# A helical minibinder against a DUF3987 domain-containing protein

The binder covered a largely helical surface of a DUF3987 domain-containing protein from Microbacteriaceae, where nonpolar side chains lay among charged ones.

Target sequence, possibly one domain of the protein: MGAQLVGKAFLFAAENELKANELRLLIWMSLKAMDQDKPPRYFAAREESAYGLGRLVPDEPQPFDANAAEATLDREAAFQRVKIATQGLVKSGAIERTRRGQAGNRAEYVLRFGKVA

Starting binder, 82 residues: SEEEKERAVLFMAKGMQVRVDYVIRNEDSDEDIEALEALLETFEDMYEYYRREYPEFKEALDILERSINDFRRFIRRRRRRQ

Here is the predicted structure of the unmutated complex.
Amino acid sequence: MGAQLVGKAFLFAAENELKANELRLLIWMSLKAMDQDKPPRYFAAREESAYGLGRLVPDEPQPFDANAAEATLDREAAFQRVKIATQGLVKSGAIERTRRGQAGNRAEYVLRFGKVA
Amino acid sequence: SEEEKERAVLFMAKGMQVRVDYVIRNEDSDEDIEALEALLETFEDMYEYYRREYPEFKEALDILERSINDFRRFIRRRRRRQ
Repeated sequence: MGAQLVGKAFLFAAENELKANELRLLIWMSLKAMDQDKPPRYFAAREESAYGLGRLVPDEPQPFDANAAEATLDREAAFQRVKIATQGLVKSGAIERTRRGQAGNRAEYVLRFGKVA
Repeated sequence: SEEEKERAVLFMAKGMQVRVDYVIRNEDSDEDIEALEALLETFEDMYEYYRREYPEFKEALDILERSINDFRRFIRRRRRRQ
């Protein structure tokens, strides 16, 4: 599994005093990247990263959902948490964005803290 | 190999222990208690996964469990101060 990358994430967090949400996201990225990528890479929609930061991310509301406005606000708050945590990880050097997300393409990040021995 | 997997999981478990010890030592940090609780939930999910998938990795699982118990006690203490 991605246990070795997760271990490296913990060491990086200790050396760089990562905030809790930054470490949560980095652990998630480390598990999703797995050892099969060289270098380790993470691809995700915002919803997937938000899931990694919390267990309950509201689904995109359906038309006519009675709670559509509340669900939209909850989703945007979750996305803001991902954005903030991602910015922190980039600033610390844990990850580097190699592709901006846009229609048809997911954002791509390289895990820079995880050296391959 | 099974040996390599065990070493990797043990390495991860020791990393979690280091992080939990760091959080406890820096209890005067201004970090939000809700963020710390969410981190604890992540650690609990990880433990549950590895306990189910690799029950034979006893040393690693023991370290994970103790670290989570320490973190849980710390969170409980922090909440009482609020």

The binder's first helix lay along the target from Ala3 to Leu11, while its second reached the target's Ala20, Leu23, Arg24 and Ile27. All structures and changes in binding described here were computed, not measured. Each variant was made by mutating the running best and was compared with it.

## Leucine 39 to lysine

Leu39, on the second helix, packed against the target's Ala20, Leu23 and Arg24. With lysine, predicted binding went down. No reliable pose emerged, perhaps because a positive charge suited neither the nonpolar residues nor the arginine.

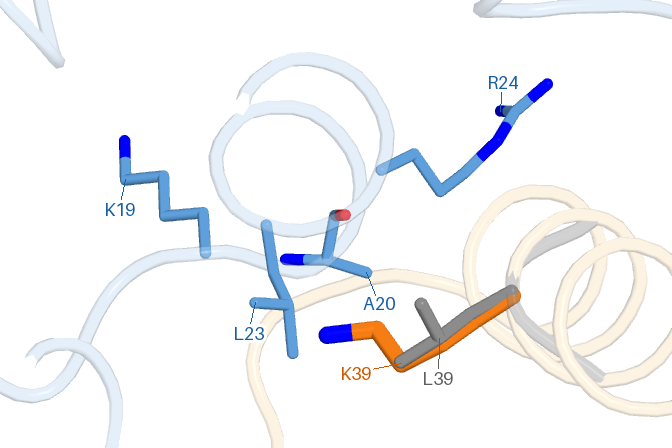
Leucine 39 to lysine, overlaid on the earlier pose, with the old side chain gray, the new one orange and target Lys19, Ala20, Leu23 and Arg24 blue. Dashes in these pictures mark polar contacts in a single prediction; the description keeps to bonds found in a majority of the models.

## Aspartate 45 to proline

Asp45, on the second helix, formed a salt bridge with the target's Arg55. The proline variant underperformed the running best in the prediction. Its placement was uncertain, and proline, lacking a backbone amide hydrogen, may have disrupted the helix.

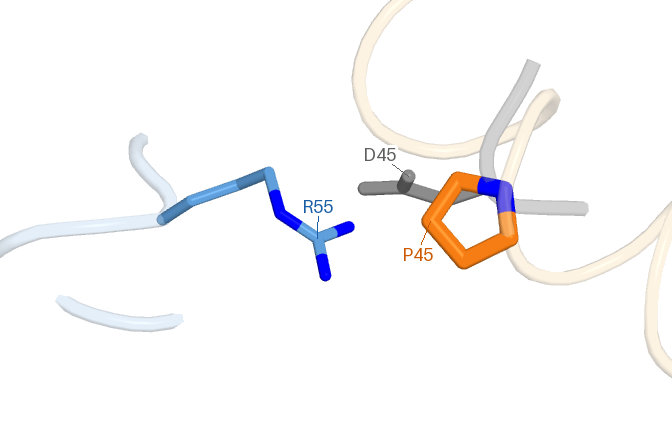
Aspartate 45 to proline, overlaid on the earlier pose near target Arg55.

## Valine 9 to threonine, aspartate 45 to serine

Val9, on the first helix, grazed the target's Ala3, while Asp45 paired with its Arg55. Together these mutations strengthened the predicted interaction and were carried forward. Thr9 still grazed Ala3, and Ser45 made no lasting contact. The salt bridge was evidently dispensable, but the contacts did not explain the gain, and neither mutation was tested alone.

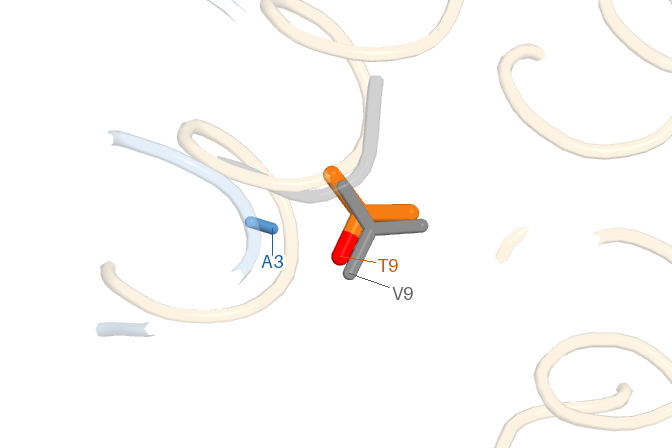
Valine 9 to threonine beside target Ala3.

## Glycine 15 to leucine

Gly15, on the first helix, lightly touched the target's Phe10 and Leu11. The leucine variant was predicted to bind far worse. It found no dependable pose, suggesting that the helices lay too close here for a bulky side chain.

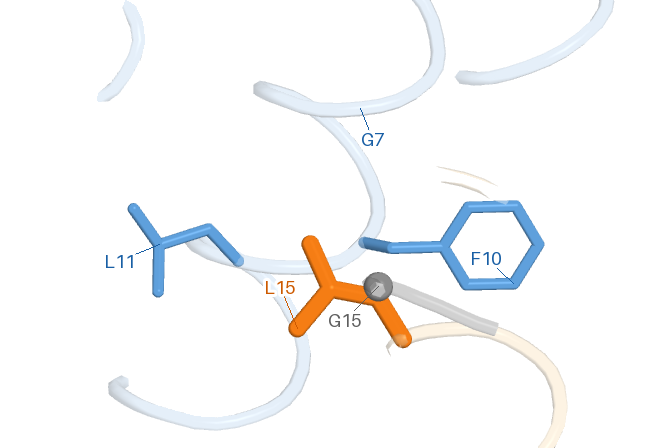
Glycine 15 to leucine near target Gly7, Phe10 and Leu11.

## Leucine 39 to tyrosine

Leu39 sat against the target's Ala20, Leu23 and Arg24. With tyrosine, computed binding fell steeply. The binder could not be placed reliably, probably because the rigid, hydroxyl-bearing ring fitted the site poorly.

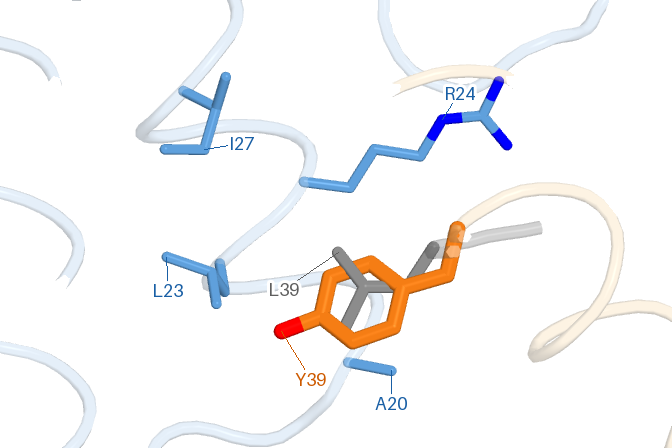
Leucine 39 to tyrosine among target Ala20, Leu23, Arg24 and Ile27.

## Glutamate 31 to leucine, phenylalanine 43 to tyrosine

Glu31, in a loop, touched the target's Lys19 and Ala20 and hydrogen-bonded to the Ala20 backbone. Phe43, on the second helix, packed against the target's Phe10. This variant fell far short of the running best in the prediction and had no settled pose. Either the lost hydrogen bonding or a hydroxyl in a nonpolar contact could have been responsible.

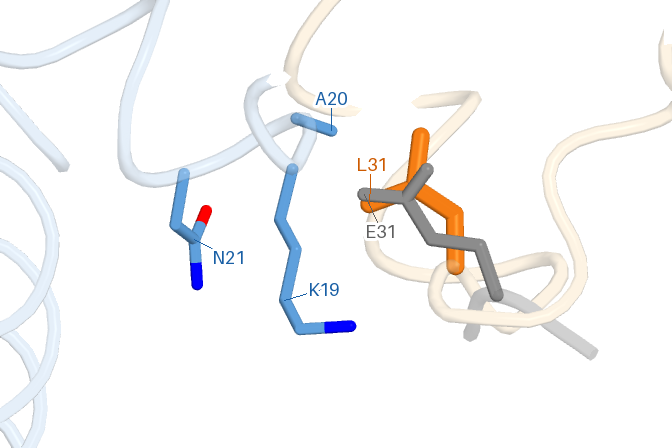
Glutamate 31 to leucine, overlaid on the earlier pose near target Lys19, Ala20 and Asn21.

## Arginine 19 to glutamate

The binder's Arg19, on the first helix, lay against the target's Phe10 and Leu23 and hydrogen-bonded to its Leu18 backbone. Glutamate greatly strengthened the predicted interaction and was carried forward.

Glu19 kept that packing, added the target's Ala13 and hydrogen-bonded to the Ala14 backbone instead. The binder's Tyr22 also reached Ala14, while its Ala8 left the target's Ala3. Removing a long, positive side chain from a surface bearing Lys19 and Arg24 may have let the helix settle better.

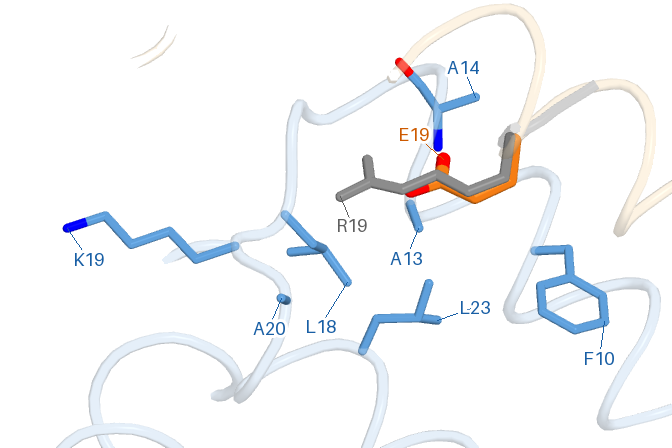
Arginine 19 to glutamate near target Phe10, Ala13, Ala14, Leu18 and Leu23.

## Phenylalanine 11 to lysine

Phe11, on the first helix, covered the target's Gln4, Gly7, Lys8 and Leu11. The lysine variant bound far worse in the model. The binder adopted a different pose, with Lys11 against the target's Ala14 and salt-bridged to its Glu15. The ring had probably helped hold the original arrangement in this design.

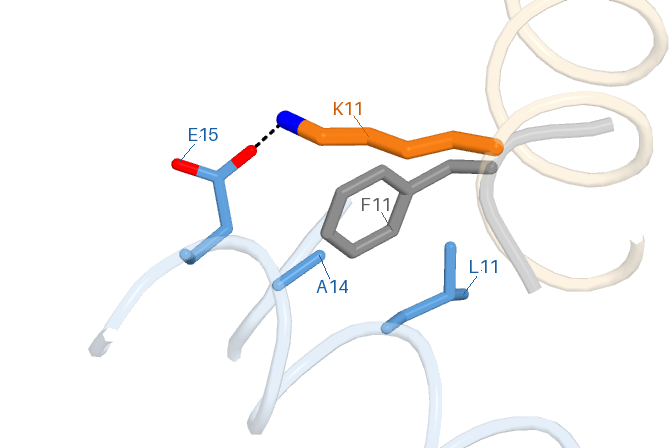
Phenylalanine 11 to lysine, with the old binder overlaid on the new pose near target Leu11, Ala14 and Glu15.

## Glycine 15 to alanine

Gly15 brushed the target's Gly7, Phe10 and Leu11. With alanine, predicted binding stayed about level, and glycine was retained. The methyl group packed against Gly7 and Leu11, and the binder's Tyr22 gained a hydrogen bond to the target's Glu17. The gap apparently admitted a methyl without rewarding it.

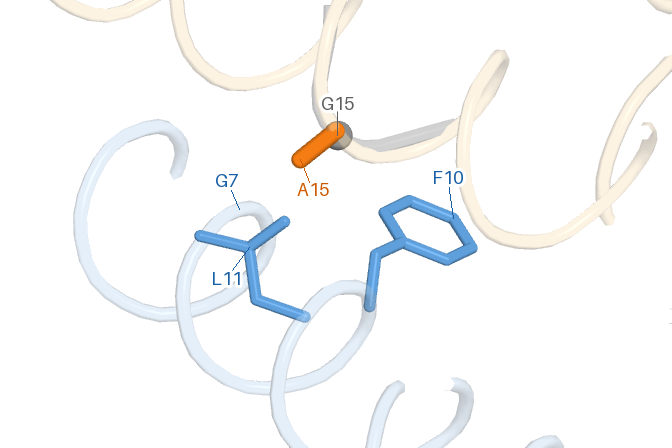
Glycine 15 to alanine near target Gly7, Phe10 and Leu11.

## Leucine 39 to alanine

Leu39 rested on the target's Ala20, Leu23 and Arg24. Alanine left the variant far behind the running best in predicted binding. Ala39 only grazed Arg24, although the bond from the binder's Tyr22 to the target's Glu17 appeared again. The short side chain probably left the site underfilled.

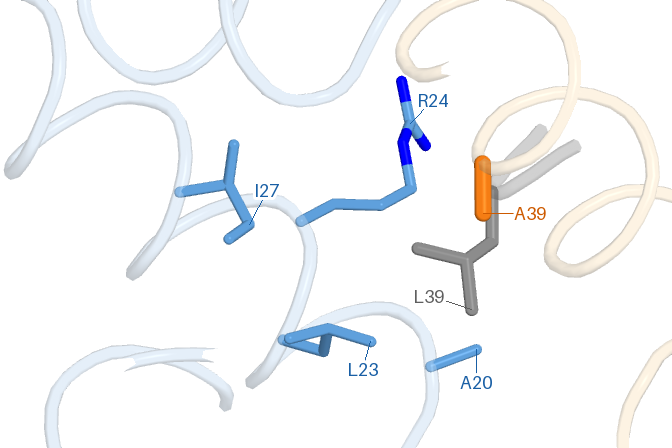
Leucine 39 to alanine among target Ala20, Leu23, Arg24 and Ile27.

## Leucine 39 to aspartate

Leu39 made nonpolar contact with the target's Ala20, Leu23 and Arg24. Aspartate greatly weakened the computed interaction. No trustworthy pose remained, so the nearby arginine apparently could not compensate for a charge replacing hydrophobic packing.

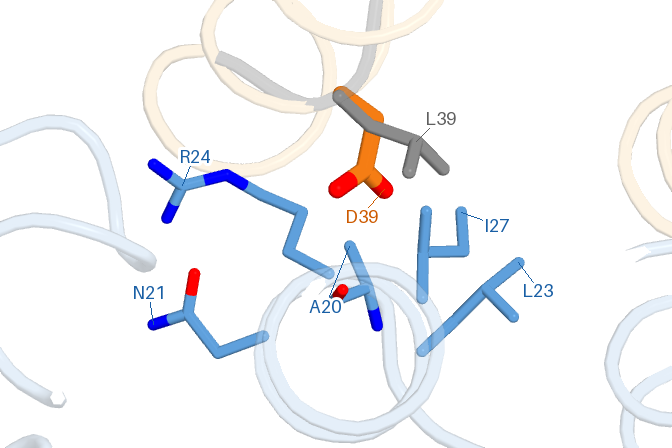
Leucine 39 to aspartate, overlaid on the earlier pose near target Ala20, Leu23 and Arg24.

## Alanine 38 to glycine

Ala38, on the second helix, packed against the target's Arg24. The glycine variant was predicted to bind better and became the running best.

Arg24 now hydrogen-bonded to the Gly38 backbone and formed a salt bridge with the binder's Glu41. Removing the methyl plausibly gave the arginine access to both. The binder's Tyr22 also bonded to the target's Glu17, though it had done so in variants that brought no gain.

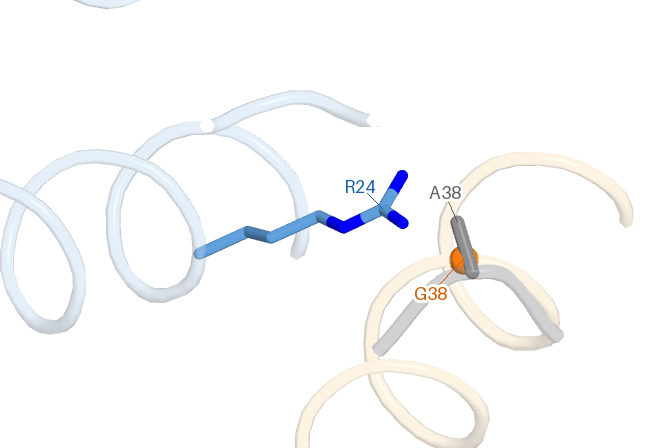
Alanine 38 to glycine beside target Arg24.

## Glutamate 19 to tyrosine

Glu19 packed against the target's Phe10, Ala13 and Leu23 and hydrogen-bonded to its Ala14 backbone. With tyrosine, predicted binding hardly moved, and glutamate stayed. Tyr19 kept the packing without the hydrogen bond, suggesting that neither that bond nor a negative charge was essential.

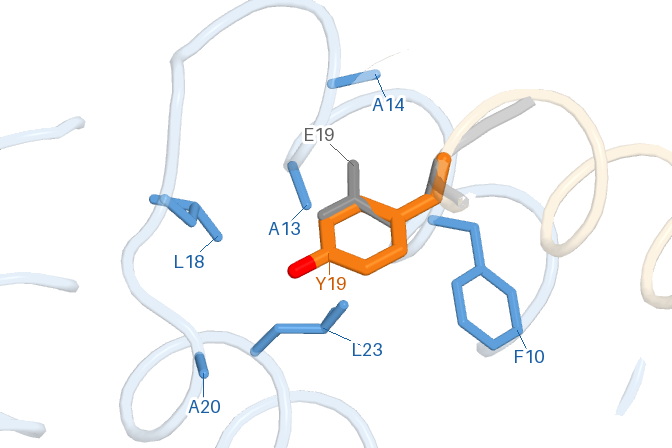
Glutamate 19 to tyrosine near target Phe10, Ala13, Ala14 and Leu23.

## Glycine 15 to alanine, glutamate 19 to tyrosine

Gly15 skimmed the target's Gly7, Phe10 and Leu11, while Glu19 met its Phe10, Ala13, Ala14 and Leu23. The variant roughly matched the running best in the prediction and was not kept. Ala15 packed against Gly7 and Leu11, and Tyr19 against all of glutamate's partners. The added packing seemed no more useful in combination than separately.

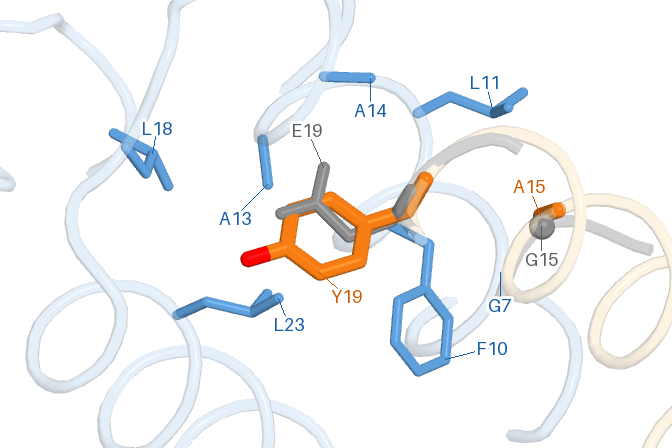
Glycine 15 to alanine and glutamate 19 to tyrosine near target Gly7, Phe10, Leu11, Ala14 and Leu23.

## Alanine 35 to tyrosine, leucine 39 to phenylalanine

Ala35, on the second helix, just reached the target's Ala20 and Asn21, and Leu39 lay against its Ala20, Leu23 and Arg24. The pair sharply weakened the predicted interaction and left the pose unresolved. Rings a helical turn apart probably crowded the interface, though neither could be blamed individually.

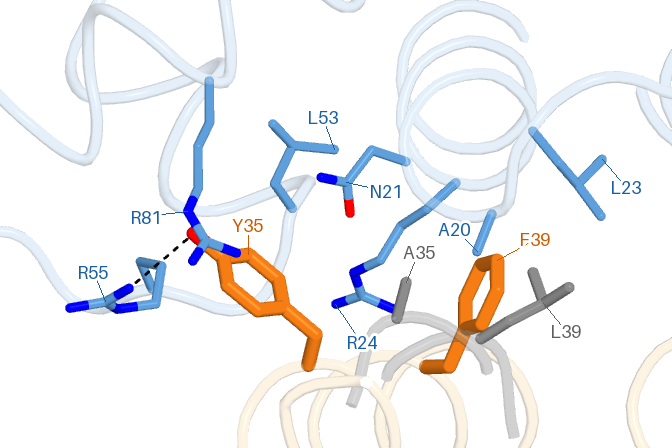
Alanine 35 to tyrosine and leucine 39 to phenylalanine near target Ala20, Asn21, Leu23 and Arg24.

## Glycine 15 to alanine, alanine 35 to aspartate

Gly15 lightly met the target's Gly7, Phe10 and Leu11, and Ala35 its Ala20 and Asn21. This variant was predicted to bind much as before and was set aside. Ala15 packed as previously, Asp35 hydrogen-bonded to Asn21 and salt-bridged to the target's Arg81, and the binder's Lys5 reached the target's Met1. The new polar contacts may only have repaid the cost of displacing water.

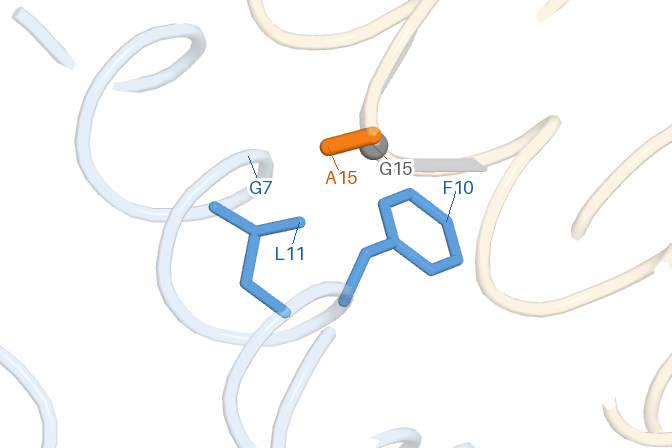
Glycine 15 to alanine near target Gly7, Phe10 and Leu11.

## Threonine 42 to alanine

Thr42, on the second helix, hydrogen-bonded to the target's Arg24 and packed against its Ile27. With alanine, computed binding dropped sharply. No reliable pose was found, probably because alanine lacked both the hydroxyl and the reach for these contacts.

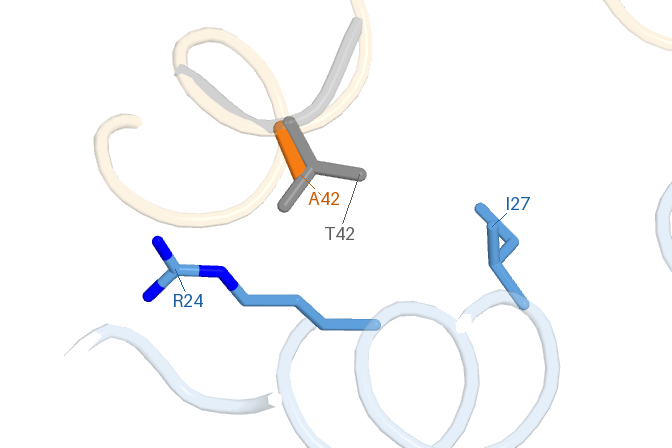
Threonine 42 to alanine, overlaid on the earlier pose near target Arg24 and Ile27.

## Phenylalanine 11 to lysine, glutamate 19 to tyrosine

Phe11 spanned the target's Gln4, Gly7, Lys8 and Leu11, while Glu19 contacted its Phe10, Ala13, Ala14 and Leu23. The variant stood about level with the running best in the prediction and was not adopted.

Lys11 only brushed Gln4 and Gly7, while Tyr19 packed against glutamate's former partners. The binder's Met12 lost its packing with the target's Phe10, as did its Tyr22 with the target's Glu17. Lysine had been costly earlier, so Tyr19, Gly38 or both may have steadied the pose, but the contacts did not show how.

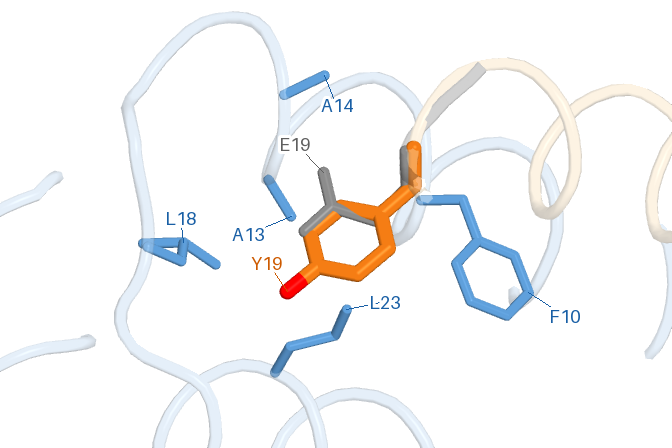
Glutamate 19 to tyrosine near target Phe10, Ala13, Ala14 and Leu23.

## The overall best design

The best design carried valine 9 to threonine, arginine 19 to glutamate, alanine 38 to glycine and aspartate 45 to serine. It was predicted to bind far better than the starting design, with a confidently modelled interface.

Its sequence: SEEEKERATLFMAKGMQVEVDYVIRNEDSDEDIEALEGLLETFESMYEYYRREYPEFKEALDILERSINDFRRFIRRRRRRQ

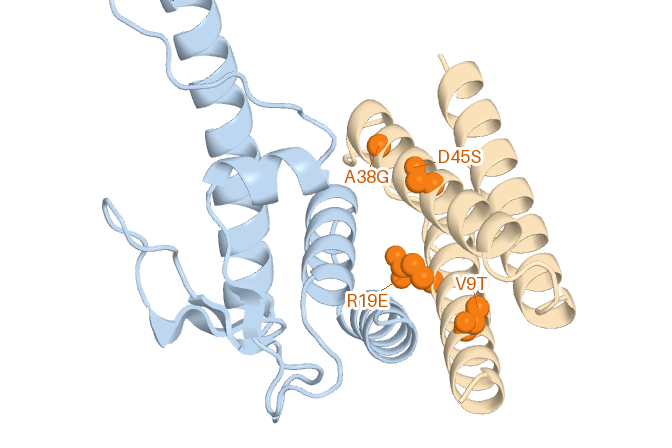
The final complex, with the target pale blue, the binder pale orange and side chains that differ from the start as orange spheres.

## What the target wanted from a binder

The predictions favored nonpolar cover for the target's Phe10, supplied by the binder's Met12, Met16, Phe43 and Met46, and leucine at binder position 39 against the target's Ala20, Leu23 and Arg24. Charged, smaller and aromatic replacements for that leucine all fared worse. Around Arg24, they favored glycine at binder position 38 and a hydrogen-bonding threonine at 42, with Glu41 supplying a salt bridge.

On the binder's first helix, they favored glycine or alanine at 15, and glutamate or tyrosine rather than arginine at 19. Phenylalanine was the safer choice at 11, although its importance depended on the other residues. The predictions argued against bulk at 15, proline at 45, and the paired replacement of Glu31 and Phe43 by leucine and tyrosine. Added contacts alone did not ensure better predicted binding.